Shaping a minibinder to a helix and loop of sigma-70

A site made of a helix and an adjoining loop poses a mixed chemical problem. On this domain of RNA polymerase subunit sigma-70 from Mycobacteriaceae, nonpolar side chains lay among charged ones, and the loop presented both a tryptophan ring and polar backbone. A partner had to cover the oily patches without leaving polar groups stranded. All structures and outcomes described here were computed, and none was measured in an experiment.

Target sequence: MDWFDRRIVQYMLHWQPFGGPPEEEVLPRFGMSLPQLNRRFDRIVKRMEVQREALRSEDVALLSAVNRVKVEAAVKRELESAESPLRWPFSTSAEPRFV

Starting binder, 91 residues: SEEEEIKDLREVVDLILKVVKKKMGDDPEAAKEYLKLQIKIYIEAKKEGKLEETKEEAAKKYGGGVLFIFNILEGYSESQLEKMIEILEKQ

Predicted structure:
């Protein structure tokens, strides 16, 4: 992973607790819009996942931090959502069928 | 280190189980068996190159809540997913 992409990942992680980076800072710092930065970030993470075994230990730690943020956000959102029986069917007595 | 990875994976498993228990009923053993099953389904689909088909079919078969689990699992290697199964089996 090159230095520019690593800086993007670190930047996104820094701003995550605050709801994402300030839009007015993104263009001067990275030369792209906030939507472009978000798309670039998603591609970097996907590439890190595909190339996981070739990552430096520093970059493995960054990927782990990204994954943990995603997990915590998804868990929070799911716990706050209204329950729908059709979304979360429960059955302990039947083998689910995988087709 | 590997020990730090196992600790992180255990914490991720516990977070997912918190959701499963709250959404489907607070039965710890049933929640563990459900999560273990979904991870196994995901691993097989990944090995066969059928992840997108499997997501659609799983959502129709088990409800959209399984997509919450699958979307989390996408961030982990097959080796890490296998370690999650081992963590669930040892609890």
């Amino acid at each position: 992973m090159d230095w520019f992409d690593r800086r993007i990942v670190q930047y996104m992680l820094h701003w995550q607790p605050f709801g994402g980076p300030p839009e007015e800072e993104v263009l001067p710092r990275f030369g792209m819009s906030l939507p472009q930065l978000n798309r670039r970030f998603d591609r970097i993470v996907k590439r890190m996942e595909v190339q996981r075994e070739a990552l430096r230990s520093e970059d493995v730690a960054l990927l782990s931090a990204v994954n943990r943020v995603k997990v915590e956000a998804a868990v929070k959102r799911e716990l706050e959502s209204a329950e729908s029986p059709l979304r979360w069917p429960f059955s302990t007595s039947a083998e689910p069928r995988f087709v | 280190s590997e020990e730090e990875e196992i600790k992180d994976l255990r914490e991720v498993v516990d977070l997912i189980l918190k959701v499963v228990k709250k959404k489907m009923g607070d039965d710890p053993e049933a929640a563990k068996e459900y999560l273990k099953l979904q991870i196994k389904i995901y691993i097989e689909a990944k090995k066969e190159g059928k992840l997108e088909e499997t997501k659609e079919e799983a959502a129709k078969k088990y409800g959209g809540g399984v997509l919450f689990i699958f979307n989390i699992l996408e961030g982990y290697s097959e080796s890490q997913l296998e370690k999650m199964i081992e963590i669930l089996e040892k609890q």

At the outset, the binder's first helix ran along the target's Arg68, Val71, Val75 and Leu79. Its fourth helix set Phe68 against the target's Ala74, Val75, Glu78 and Trp88. Each design was made from, and compared with, the best sequence so far, called the parent sequence.

The first design changed Leu15 to Val and Met24 to Leu, and it ranked worse. In the binder's first helix, the shorter Val15 kept the target's Val75 but lost Val71. Leu24 added the target's Leu86 and Arg87 to its contact with Trp88, yet the binder shifted and its Val19 and Lys23 left that tryptophan. The new loop contacts apparently did not repay these losses.

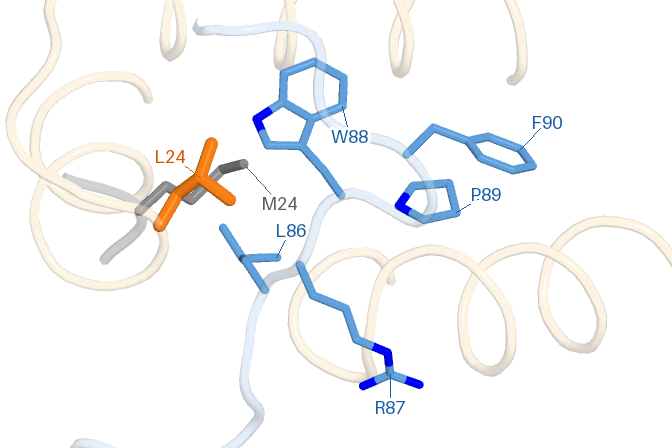
Met24 to Leu beside the target's Leu86, Arg87 and Trp88, with the old side chain gray, the new one orange and target residues blue. Dashes in these pictures mark polar contacts in a single prediction; some don't hold up in repeat predictions, and the text doesn't count them.

With Asp8 to Trp and Phe68 to Trp, the design was expected to be a far weaker binder. Trp8, in the first helix, could rest on the target's Arg68 but could not keep the aspartate's salt bridge. The larger ring at binder position 68 lost the target's Trp88, and Leu15 and Ile72 of the binder also lost nonpolar contacts. Either substitution could have been responsible.

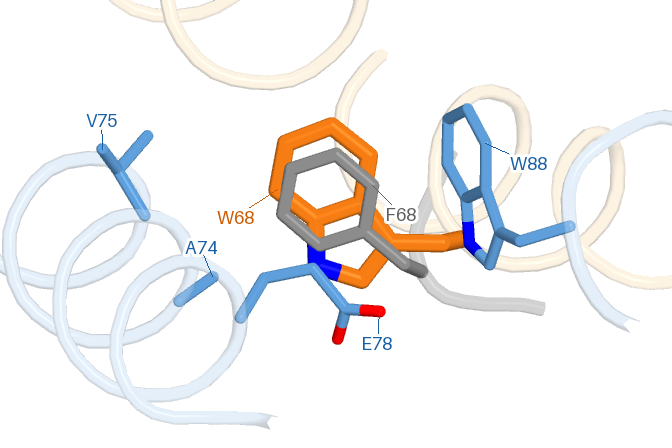
Phe68 to Trp among the target's Ala74, Val75, Glu78 and Trp88.

Leu15 to Ala together with Ala30 to Gly ranked worse. Leucine had spanned the target's Val71 and Val75, whereas alanine only grazed Val75. Binder position 30 was peripheral before and after, though glycine might have loosened the second helix. As with valine at 15, the binder moved, suggesting that leucine's reach mattered.

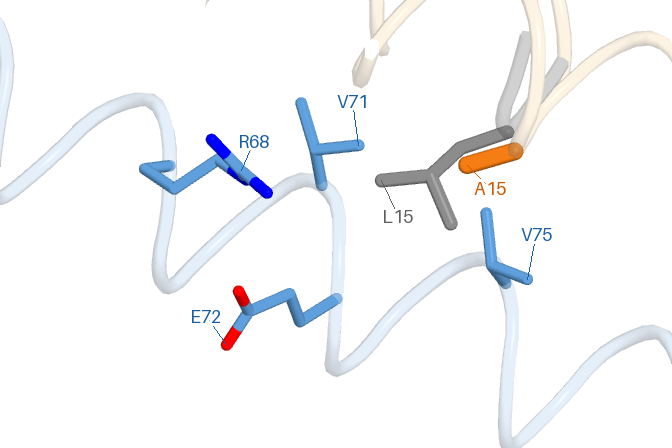
Leu15 to Ala near the target's Val71 and Val75.

Changing Val19 to Tyr and Ala45 to Gln gave an expected weaker binder. Val19 had nestled in the first helix against the target's Val75, Glu78, Leu79 and Trp88, but tyrosine kept only Glu78. The ring was probably too large for that space. Binder position 45 had no lasting contact in either form.

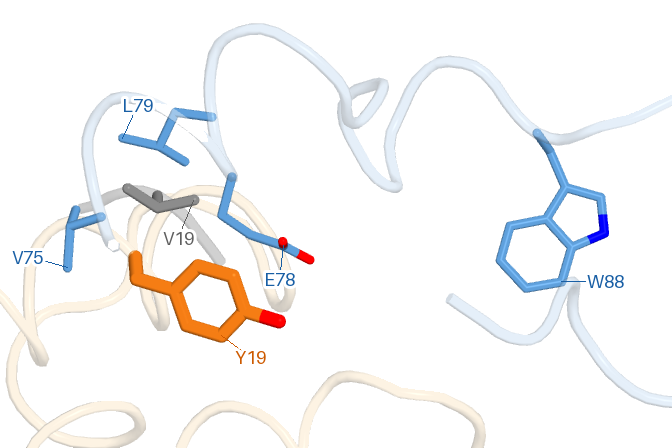
Val19 to Tyr with the target's Val75, Glu78, Leu79 and Trp88.

The design carrying Tyr62 to Trp and Phe68 to Arg ranked far worse. No reliable placement emerged, so its contacts could not be read. In the parent sequence, Tyr62 of the third helix had only brushed the target's loop, while Phe68 lay in a largely nonpolar hollow. Putting a charge there was a plausible cause, though untested alone.

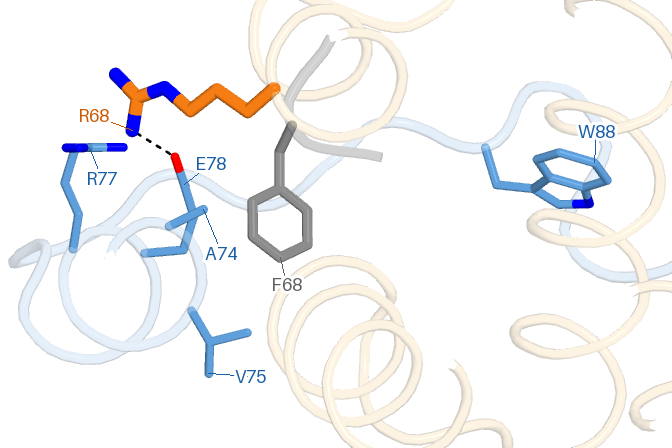
Phe68 to Arg with the target's Ala74, Val75, Glu78 and Trp88.

Thr54 to Met with Gly75 to Glu ranked about level, so the parent sequence stayed. Binder position 54 remained off the interface. At the end of the fourth helix, Gly75 had made backbone hydrogen bonds to the target's Arg52 and Asn67. Glutamate instead formed a salt bridge with the target's Lys70 but sat near its like-charged Glu49, and these effects may have cancelled.

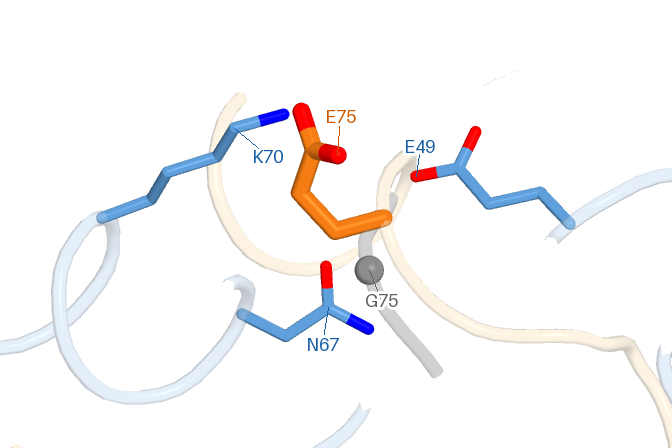
Gly75 to Glu near the target's Glu49, Asn67 and Lys70.

Ile39 to Ala, Glu74 to Gln and Gly75 to Leu made a design expected to be a stronger binder. Leu75 kept the backbone hydrogen bonds and added packing against the target's Lys70 and Pro96, while the binder's Asn71 reached the target's Ala94 and Pro96. Neighbouring Gln74 removed a negative charge that had lain near the target's Glu49, and binder position 39 stayed out of contact. The added nonpolar surface was a likely help, but was not isolated. All three substitutions entered the parent sequence.

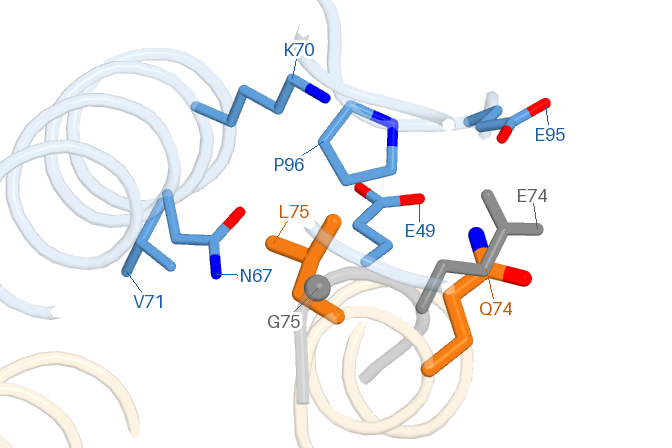
Gly75 to Leu and Glu74 to Gln with the target's Glu49, Asn67, Lys70 and Pro96.

A design with Asp8 to Leu, Lys22 to Ile and Met24 to Tyr ranked worse. Leu8 gave up the salt bridge to the target's Arg68, while Ile22 touched its Leu79 just as lysine had. Tyr24 hydrogen-bonded to the target's Glu78 and lay on Pro85 and Leu86 instead of Trp88. The binder's Val19 and Lys23 also left Trp88, although its Val20 and Ala30 moved onto it. The lost charge pair and the rearrangement could both have contributed.

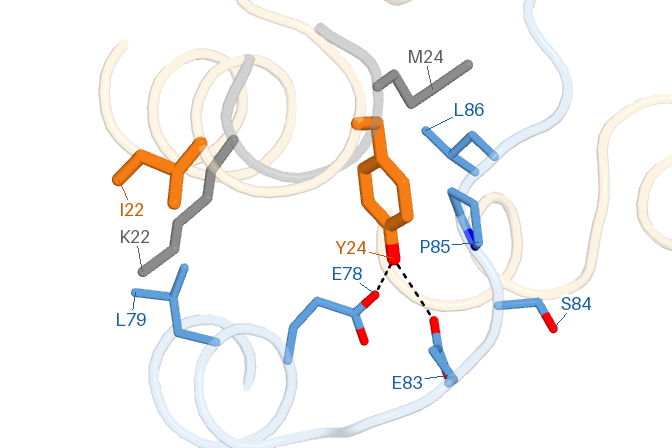
Met24 to Tyr and Lys22 to Ile near the target's Glu78, Leu79, Pro85 and Leu86, with the old binder overlaid on the new pose.

Gly63 to Val plus Tyr76 to Val was expected to be a much weaker binder, and the complex could not be modelled with confidence. Both positions lay in binder loops, with Gly63 skimming the target's Trp88 and Phe90 and Tyr76 resting on its Val71. Valine might have strained a turn suited to glycine, or been too short to replace the tyrosine.

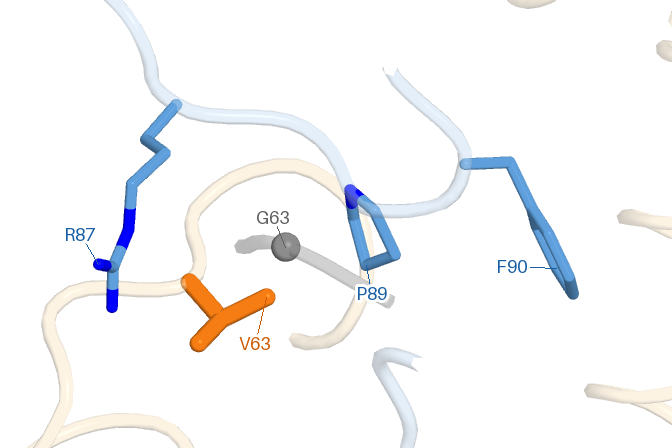
Gly63 to Val near the target's Arg87, Pro89 and Phe90.

The pairing of Met24 to Arg and Gly64 to Ser ranked better. Arg24 still packed on the target's Trp88, as arginine's long, flat-ended side chain can, and added a backbone hydrogen bond to its Ser91. At the start of the fourth helix, where Gly64 had made only glancing contact, the binder's Ser64 and Gly65 bonded to the backbone of the target's Arg87. The binder's Asp26 also bonded to Ser91. This hold on the loop seemed to outweigh lost contacts with the target's Ala94 and Pro96. Both substitutions were carried forward.

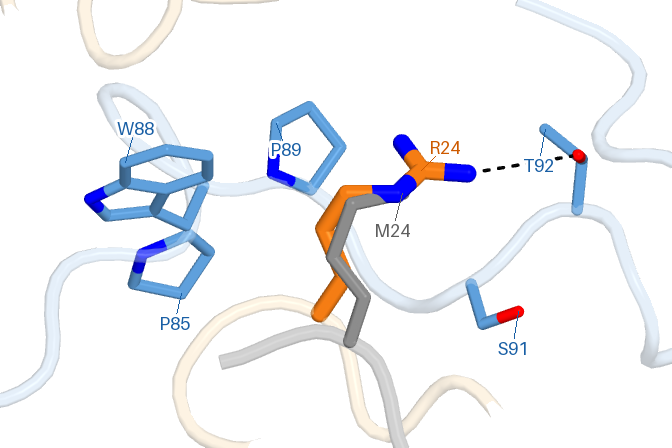
Met24 to Arg beside the target's Trp88, Pro89 and Ser91.

Arg24 to Leu with Tyr76 to His yielded an expected weaker binder. Leu24 spread over the target's Leu86, Arg87 and Trp88 and made a backbone hydrogen bond to Trp88, but lost the one to Ser91. The binder's Val19 and Lys23 again left the tryptophan. The smaller, more polar His76 hardly reached the target's Val71, offering a second explanation.

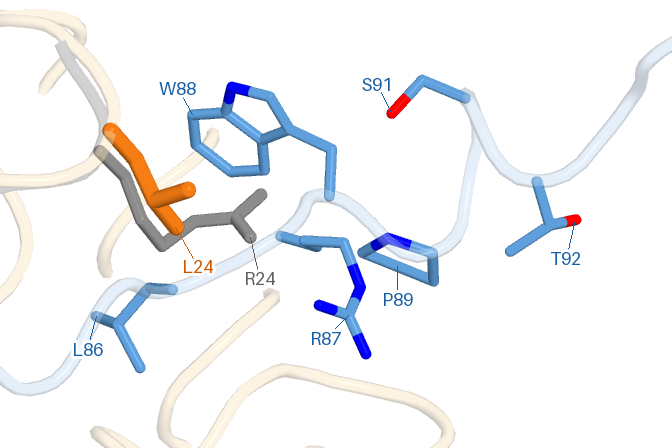
Arg24 to Leu with the target's Leu86, Arg87, Trp88 and Ser91.

Lys22 to Ile, Lys23 to Val and Leu75 to Lys together ranked far worse. Ile22 retained the target's Leu79. Lys23, late in the first helix, had hydrogen-bonded to the target's Glu78 and Ser81, which a valine side chain could not do, and Val23 kept only Trp88. Lys75 lost its packing on the target's Lys70, perhaps through repulsion, and its hydrogen bond to Asn67. Both ends of the interface thus gave up contacts.

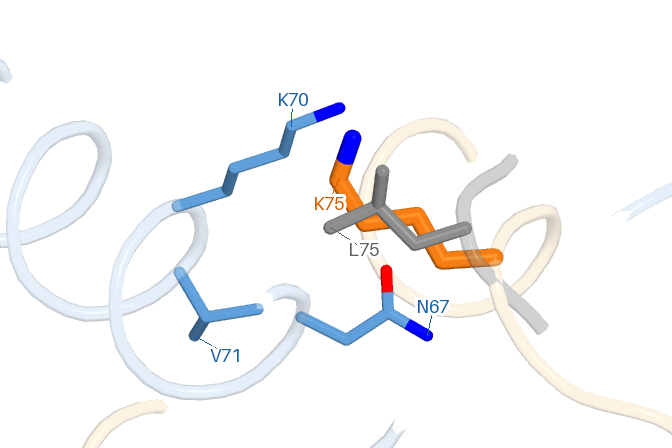
Leu75 to Lys near the target's Asn67, Lys70 and Val71.

Combining Leu15 to Ile, Val19 to Ser and Leu75 to Ile produced a design expected to be a far weaker binder. Ile15 moved from the target's Val75 to Glu72, and the small, polar Ser19 retained only Val75. Ile75 touched the target's Asn67 and Pro96 but lost the backbone hydrogen bonds. Isoleucine branches closer to the backbone than leucine, so shape may have mattered alongside the loss of valine's packing.

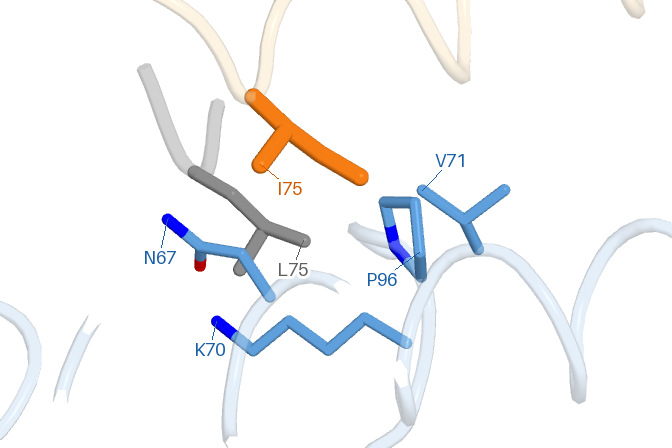
Leu75 to Ile with the target's Asn67, Lys70 and Pro96.

Glu33 to Lys, Ile69 to Val and Ile85 to Val ranked much the same as the parent sequence and were not kept. Binder positions 33 and 85 made no persistent contact, and shortening Ile69 removed only a faint touch on the target's Trp88. The binder's Asp26 lost its hydrogen bond, while a few contacts appeared elsewhere.

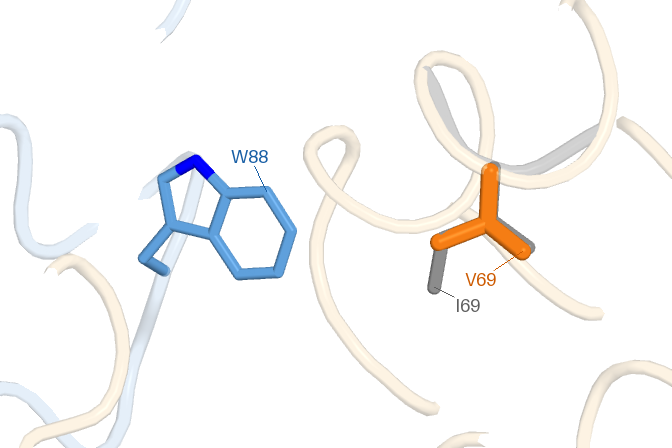
Ile69 to Val near the target's Trp88.

The design with Leu15 to Val, Arg24 to Leu and Ser64 to Gly ranked worse. Val15 still met the target's Val75. Leu24 again gained the target's Leu86 and Arg87 and lost Ser91, while Gly64 bonded to the backbone of Pro85 instead of Arg87. The binder's Val19 lost the target's Glu78 and Trp88. Every design with Leu24 showed Val19 leaving Trp88, although none tested that substitution alone.

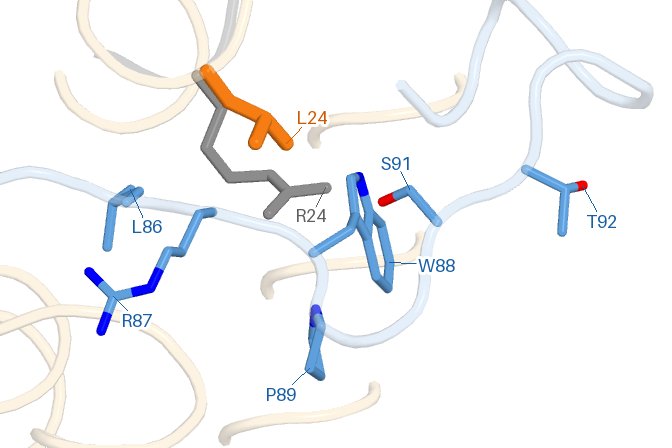
Arg24 to Leu beside the target's Leu86, Arg87 and Trp88.

Glu56 to Lys with Ile85 to Val was expected to be neither a stronger nor a weaker binder, and the parent sequence stood. These positions, in the binder's third and fifth helices, stayed clear of the target, which probably explained why even a charge reversal mattered so little.

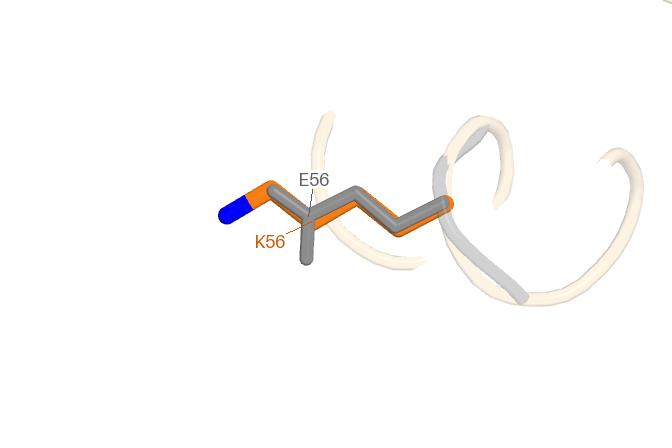
Glu56 to Lys, with no target residue near enough to be drawn.

The best design overall carried Met24 to Arg, Ile39 to Ala, Gly64 to Ser, Glu74 to Gln and Gly75 to Leu. It ranked better than the starting binder, and its interface was predicted with confidence.

Final sequence: SEEEEIKDLREVVDLILKVVKKKRGDDPEAAKEYLKLQAKIYIEAKKEGKLEETKEEAAKKYGSGVLFIFNILQLYSESQLEKMIEILEKQ

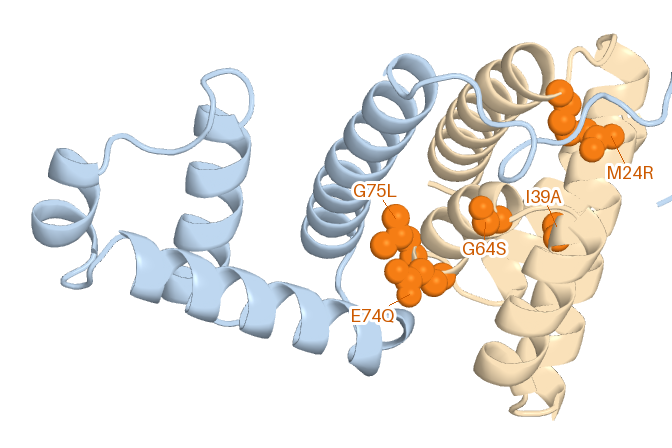
The final complex, with the target pale blue, the binder pale orange and side chains that differ from the start as orange spheres.

The predictions favored a closely fitted nonpolar centre, with the binder's Leu15, Val19 and Phe68 around the target's Val75, the last two also meeting Trp88, and Val12, Ile72 and Tyr76 covering its Val71. At the edges they favored an acidic binder position 8 facing the target's Arg68, a long hydrogen-bond donor at 23 for Glu78 and Ser81, and leucine at 75 against Asn67 and Lys70. The binder's Arg24 and Ser64 were favored as a pair, bonding to the backbone of the target's loop.

Because substitutions came in groups, each preference remained an inference. The predictions argued against shorter or differently branched residues at binder position 15, bulky or polar ones at 19, tryptophan or arginine at 68, leucine or tyrosine at 24, lysine or isoleucine at 75, and valine in the loops at 63 and 76. Above all, they disfavored new contacts that came at the price of Val19's seat against the target's Trp88.